Mutating a nanobody against a gammaproteobacterial cytoplasmic protein

The target is a cytoplasmic protein from Gammaproteobacteria: MTSKISEIYRYSSQHRTLLQQSERCGCFYCLETFAYSEIEDWCDNEQTAICPYCGIDAVLGSAAVEEFSPELLQAMQAVYFG

The starting nanobody, numbered sequentially along its chain: EVQLVESGGGLVQTGDSLRLSCAASGSTSGISASAWFRQAPGKQRELVARVDKSGNTRYADFAKVRFTISRDTAKQTVYLQMSSLRPEDTAVYYCAVFTSKAIYWGQGTQVTVSS

Here is the predicted structure of the unmutated complex.
Amino acid sequence: MTSKISEIYRYSSQHRTLLQQSERCGCFYCLETFAYSEIEDWCDNEQTAICPYCGIDAVLGSAAVEEFSPELLQAMQAVYFG
Amino acid sequence: EVQLVESGGGLVQTGDSLRLSCAASGSTSGISASAWFRQAPGKQRELVARVDKSGNTRYADFAKVRFTISRDTAKQTVYLQMSSLRPEDTAVYYCAVFTSKAIYWGQGTQVTVSS
């Protein structure tokens, strides 16, 4: 579980193309989910999403994982923001 | 690997100002953003302010008027200038930096604002 979470973390930056391919996006800081179209701000030369709810660069797209779920976001929150 | 050291916290009175500093060392070229978070006893850690490599900033609503985040790239140091401090700002303030590999945290610095 923990090692898979660190691999998934690498998909939380420089990931704009992957987010465009994602049916849902989610933030593992504030746990909100949203569509790609709701993302207004970017960093890393417009390649890393900033969460539209909390402003943290902690966004995952559903295309990055086999099982995108509230439980995954909660697990990542515990690991990275505890 | 990035190491962060916060300083500047302390006990102050309502209405005072403080400047927090966060010095980064190690592999700092990979830092994409820096931020200050705070955590009061019994509450969740919350974003205070964030700045990216391009200098774009974002603030929590409670901080937007009273606090300013800034960065000295030459010193690899991020600052939080806090003014008009209130008792509800009492918390441990944490510096964080974001990289593609991990999020690195400082040990925290206590800010206590007496009424």

All structures and binding changes here are computed predictions, with no measurement to confirm them.

Q: What does Ser100→Trp do in the nanobody's CDR3?

A: Computed binding goes down. Ser100 only grazes target Tyr9, Arg10 and Ser13, and the mutant cannot be placed reliably. A bulky indole may not fit there.

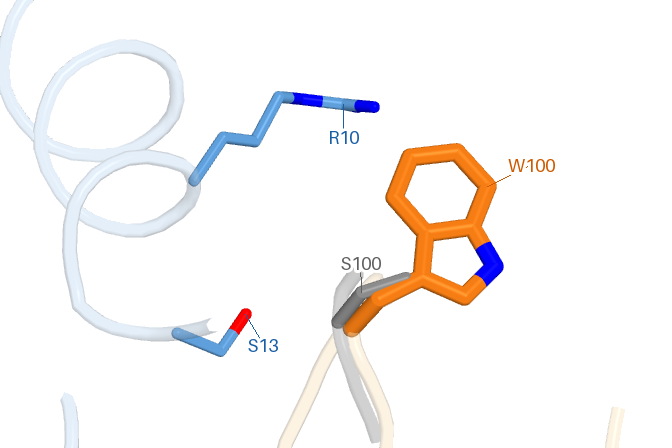
Ser100→Trp beside target Arg10 and Ser13, with the old side chain gray, the new one orange and target residues blue. These views use one predicted model apiece and draw its polar contacts as dashes; the text counts only contacts that most of the models share.

Q: How does Lys53→Arg in CDR2 fare?

A: Predicted affinity is lower, and the binding position becomes uncertain. The charge is conserved and Lys53 has no stable target contact, so the contacts leave this unexplained.

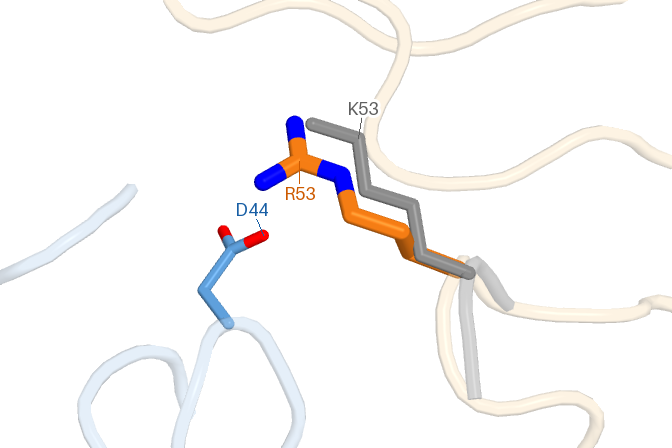
Lys53→Arg overlaid on the parent's pose, with target Asp44.

Q: What about Asp52→Glu, also in CDR2?

A: It is predicted to weaken binding. Asp52 rests against target Cys43, while the mutant has no dependable pose. The charge is unchanged, so the extra length may be the difficulty.

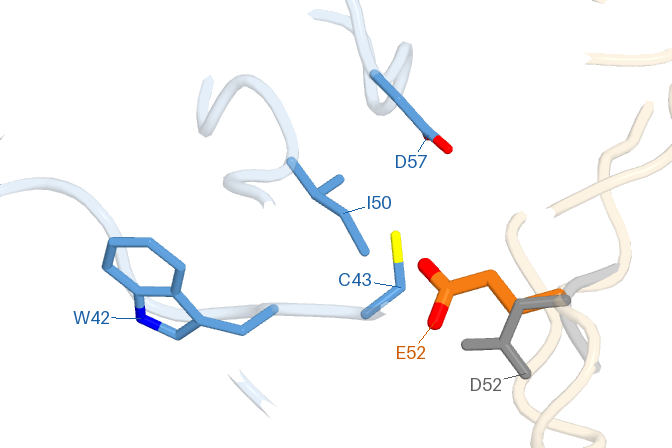
Asp52→Glu overlaid on the parent's pose, with target Trp42, Cys43, Ile50 and Asp57.

Q: What follows from Ser32→Arg/Lys101→Tyr/Ala102→Gly?

A: Computed binding goes up sharply, and this mutant becomes the parent. In CDR1, Ser32 only brushes target Asp44. Arg32 lies against it, forms a salt bridge with target Asp57 and hydrogen-bonds to that residue's backbone. A long, positive side chain suits this acidic patch.

In CDR3, Tyr101 packs against target Arg10, which the like-charged Lys101 hardly reaches. Gly102 keeps alanine's backbone hydrogen bond to target Tyr9. This mutant alone cannot divide the credit among its mutations.

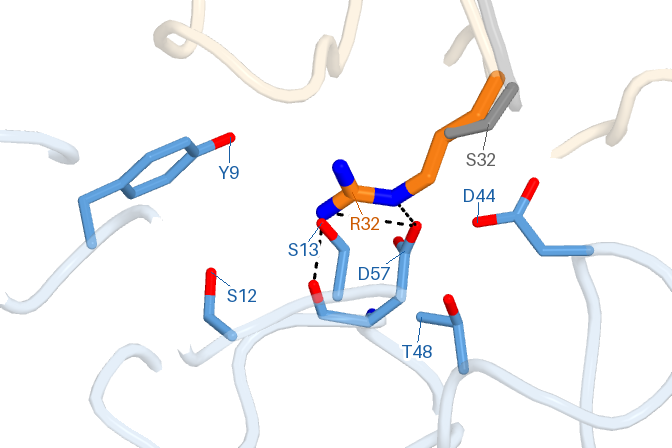
Ser32→Arg with target Tyr9, Ser12, Ser13, Asp44, Thr48 and Asp57.

Q: How does Arg32→Phe/Arg50→Lys/Arg58→Tyr compare?

A: Predicted affinity is much lower, and no reliable complex emerges. In the parent, Arg32 and Arg50 form salt bridges with target Asp57, and Arg58 with target Asp41. The two CDR2 arginines also lean on target Ile50 and Gly55, respectively. Aromatic rings cannot replace salt bridges, and lysine has fewer hydrogen-bond donors, but the individual effects are not separated.

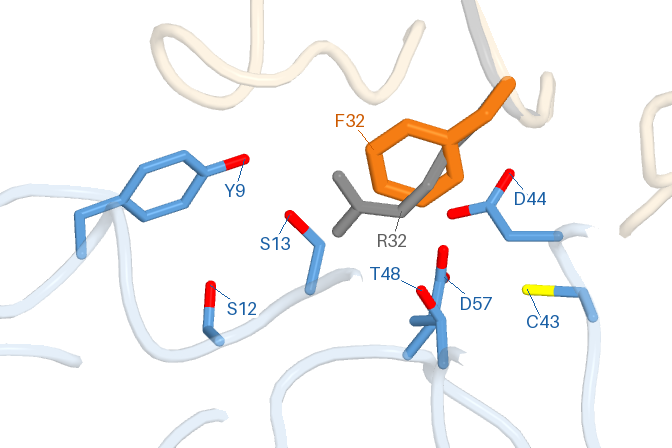
Arg32→Phe overlaid on the parent's pose, with target residues including Asp44 and Asp57.

Q: What happens with Asp52→Thr?

A: The modelled interface deteriorates. Asp52 now only skims target Cys43, and Thr52 skims Cys43 and Ile50. Elsewhere, nanobody Arg50 loses its salt bridge to target Asp57, Arg45 loses its backbone hydrogen bond to target Tyr29, and Phe37 trades target Ile56 for Phe81. New packing by Arg32 and Leu47 apparently does not compensate. Asp52 may help position its neighbours.

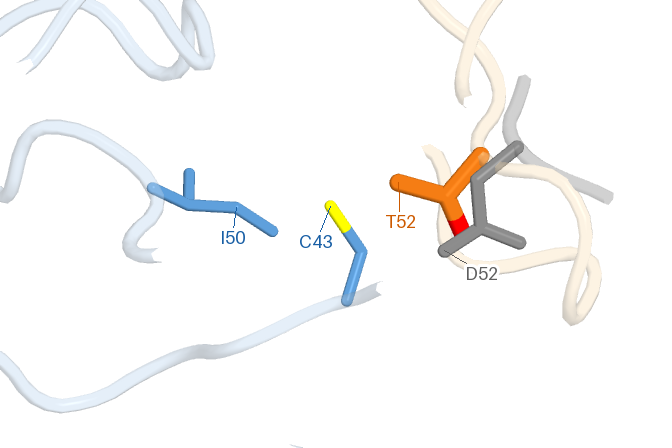
Asp52→Thr with target Cys43 and Ile50.

Q: What is the effect of Arg32→Ser/Asn56→Ser/Tyr101→Lys?

A: Computed binding goes down steeply, with no trustworthy pose. The mutations remove the arginine that engages target Asp44 and Asp57 and the ring lying on target Arg10. Nanobody Asn56 has no lasting contact, so the two reversions are the likelier cause.

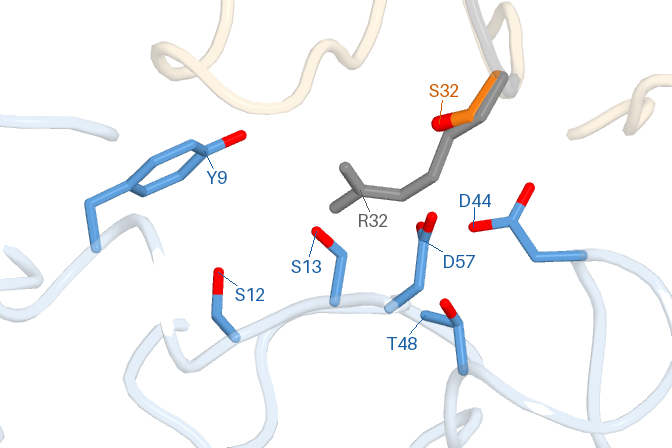
Arg32→Ser overlaid on the parent's pose, with target residues including Asp44 and Asp57.

Q: And Phe98→Asn/Ser100→Gln in CDR3?

A: The pair is predicted to weaken binding greatly, leaving the complex poorly defined. Phe98 sits against hydrophobic target Ile56 and Phe81, while Ser100 makes only glancing contact. Losing the ring, enlarging the serine or both could be responsible.

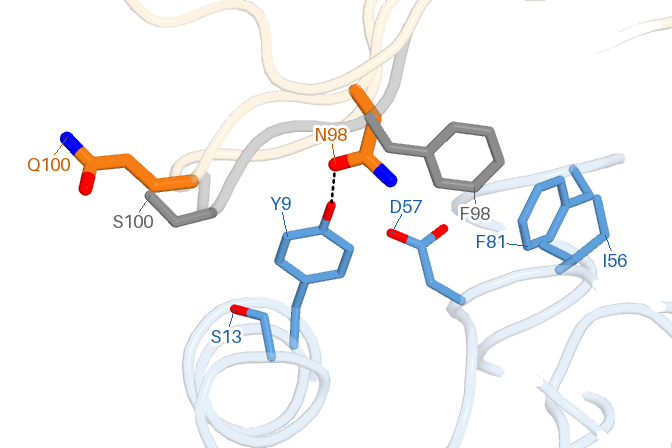
Phe98→Asn/Ser100→Gln with target Tyr9, Ser13, Ile56, Asp57 and Phe81.

Q: What does Phe98→Ile do?

A: Predicted affinity is lower, although Arg32 gains a salt bridge to target Asp44. Ile98 gives up the ring's contacts with target Ile56 and Phe81 and meets Asp57 instead. A hydrocarbon side chain cannot hydrogen-bond to that carboxylate, which may make this a poor exchange.

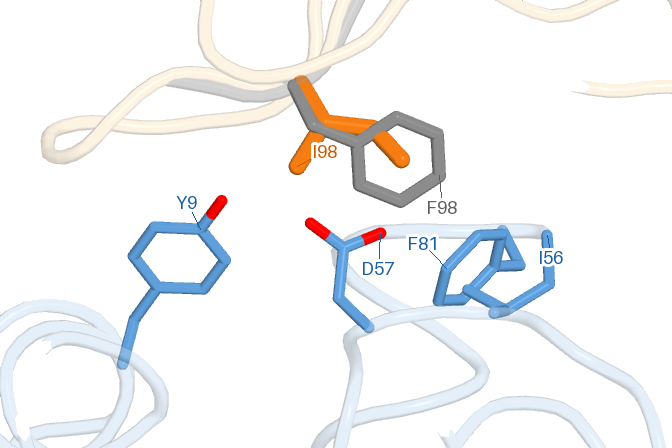
Phe98→Ile with target Tyr9, Ile56, Asp57 and Phe81.

Q: How does Arg58→Glu/Thr99→Phe turn out?

A: Computed binding goes down a long way, and the nanobody's placement is doubtful. Glu58 puts a negative charge where arginine pairs with target Asp41, inviting repulsion. Phe99 adds bulk where the nanobody backbone hydrogen-bonds to target Tyr9. Either could contribute.

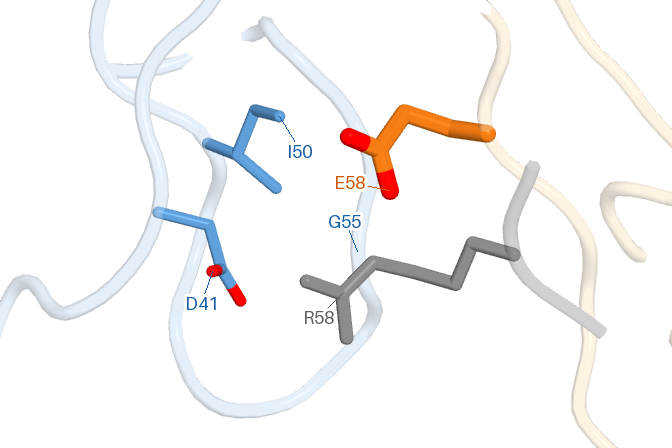
Arg58→Glu with target Asp41, Ile50 and Gly55.

Q: What comes of Thr99→Val?

A: The modelled interface deteriorates severely. The backbone hydrogen bond to target Tyr9 survives, and only Arg50's packing against target Ile50 is lost, which hardly explains so large a drop. Valine resembles threonine in shape but lacks its hydroxyl, so that group may support the loop.

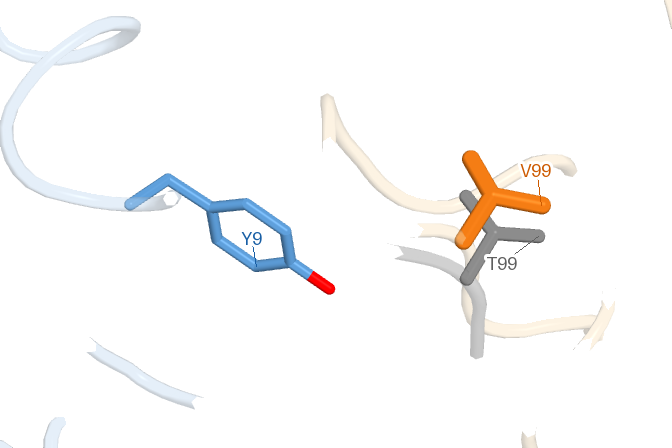
Thr99→Val with target Tyr9.

Q: What does Arg32→Phe do on its own?

A: It is predicted to weaken binding drastically, with no convincing pose. Phenylalanine can supply neither the salt bridge nor the hydrogen bond to target Asp57. This isolates Arg32 as important to the parent and suggests that bulk alone is not enough near target Asp44 and Asp57.

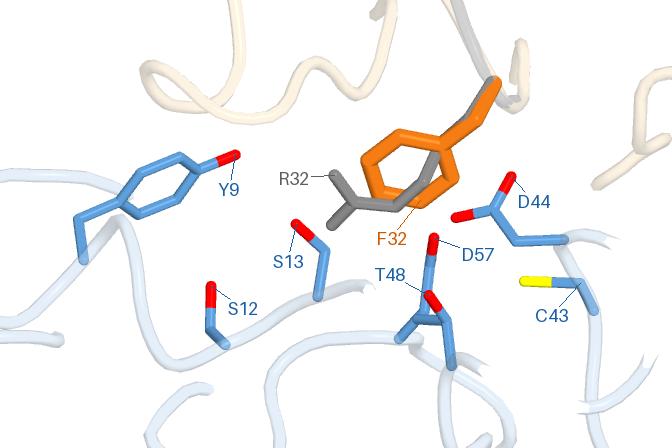
Arg32→Phe overlaid on the parent's pose, with target residues including Asp44 and Asp57.

Q: How does Ala33→Leu/Asn56→Asp fare?

A: Predicted affinity is higher, and both mutations pass into the new parent. In CDR1, Ala33 scarcely reaches target Asp57, whereas the larger Leu33 fits against target Ile56 and Asp57. Nanobody residue 56 makes no consistent contact in either form. Added packing is a plausible cause, though leucine is not tested alone.

Nearby, Arg32 gains a salt bridge to target Asp44 but loses its hydrogen bond to the Asp57 backbone. In the framework, Phe37 moves from target Ile56 to Phe81, and Leu47 settles against target Tyr29 as Arg45 loses its bond there.

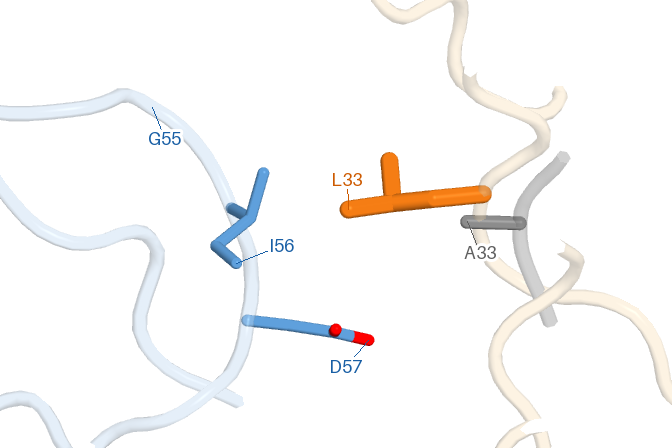
Ala33→Leu with target Gly55, Ile56 and Asp57.

Q: What about Tyr101→Leu/Gly102→Arg?

A: Computed binding goes down heavily. Tyr101's packing against target Arg10 and Gly102's backbone hydrogen bond to target Tyr9 both disappear, and the replacements merely graze Tyr9. Leucine lacks a flat aromatic face, and arginine may be too large where alanine and glycine both keep the bond.

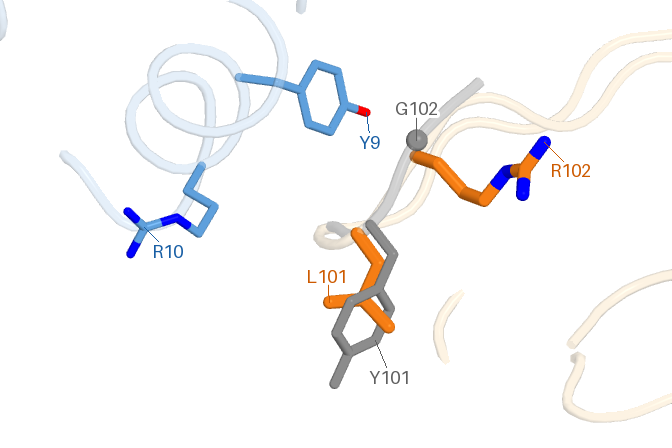
Tyr101→Leu/Gly102→Arg with target Tyr9 and Arg10.

Q: What results from Arg58→Tyr/Phe98→Ile/Ile103→Leu?

A: Predicted affinity is far lower, and the pose is unreliable. In this parent, Arg58 lies on target Gly55, Phe98 on Ile56, Asp57 and Phe81, and Ile103 among aromatic Tyr9, Tyr80 and Phe81. Leucine's different branching may disturb that fit, but Phe98→Ile is already unfavorable in the previous parent, so the blame cannot be assigned.

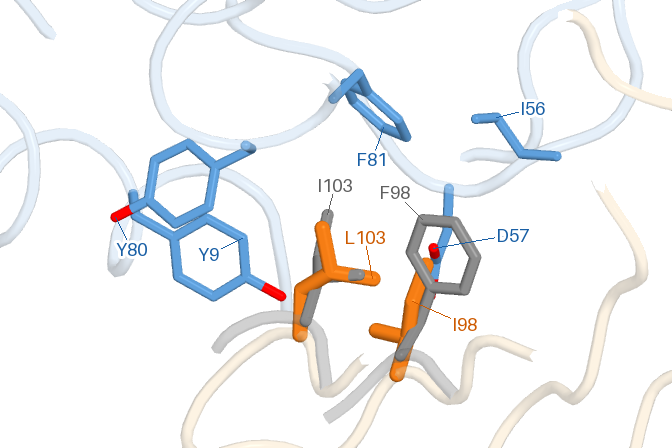
Ile103→Leu and Phe98→Ile overlaid on the parent's pose, with target Tyr9, Ile56, Asp57, Tyr80 and Phe81.

Q: What is the effect of Phe98→Thr?

A: The modelled interface improves, and the mutation is kept. Thr98 gives up contact with target Ile56 and Phe81, but stays against Asp57 and now hydrogen-bonds to it. Leu33 also gains packing against target Ile50. Threonine is branched like isoleucine, yet its hydroxyl can satisfy the carboxylate. Polarity alone may not suffice, since the Asn98 double mutant fares badly, and Leu33, absent from that mutant, may help make the ring dispensable.

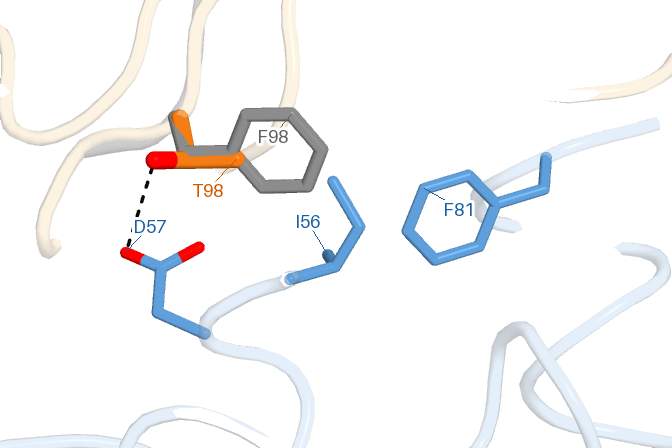
Phe98→Thr with target Ile56, Asp57 and Phe81.

This mutant is the best overall, with a confidently modelled interface and much higher predicted affinity than the starting nanobody. It carries Ser32→Arg/Ala33→Leu/Asn56→Asp/Phe98→Thr/Lys101→Tyr/Ala102→Gly.

Its sequence is: EVQLVESGGGLVQTGDSLRLSCAASGSTSGIRLSAWFRQAPGKQRELVARVDKSGDTRYADFAKVRFTISRDTAKQTVYLQMSSLRPEDTAVYYCAVTTSYGIYWGQGTQVTVSS

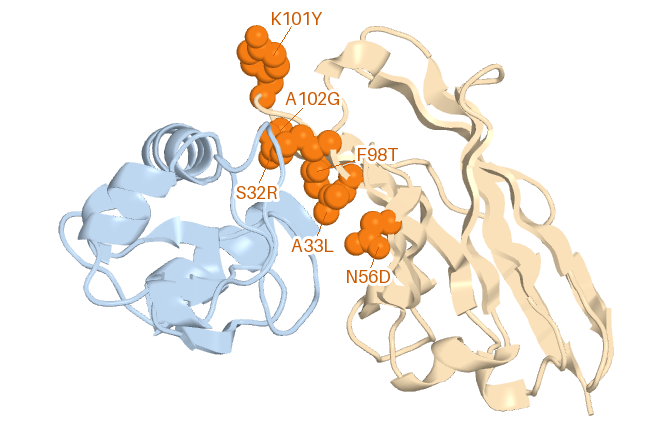
The final complex, with the target pale blue, the nanobody pale orange and side chains that differ from the start as orange spheres.

For the target's acidic Asp44 and Asp57, the predictions favor arginine at nanobody position 32 and a hydrogen-bonding threonine at 98. Beside them, they favor the design with Leu33 covering target Ile50 and Ile56. The best design retains Arg50 and Arg58 at target Gly55, and uses nonpolar Phe37, Leu47, Ile103 and Trp105 to cover the target's Tyr9, Tyr29, Ile56, Tyr80 and Phe81. At target Tyr9, the predictions favor backbone hydrogen bonds from Thr99 and a small residue at 102. They also favor designs with Tyr101, although its contact with target Arg10 is not evident in the final model.

The predictions argue against Phe or Ser at nanobody position 32, Ile at 98 and bulky residues at 100 or 102. They also discourage Asp52→Glu, Asp52→Thr, Lys53→Arg and Thr99→Val, so neither a conservative substitution nor a lightly contacting position can be assumed harmless.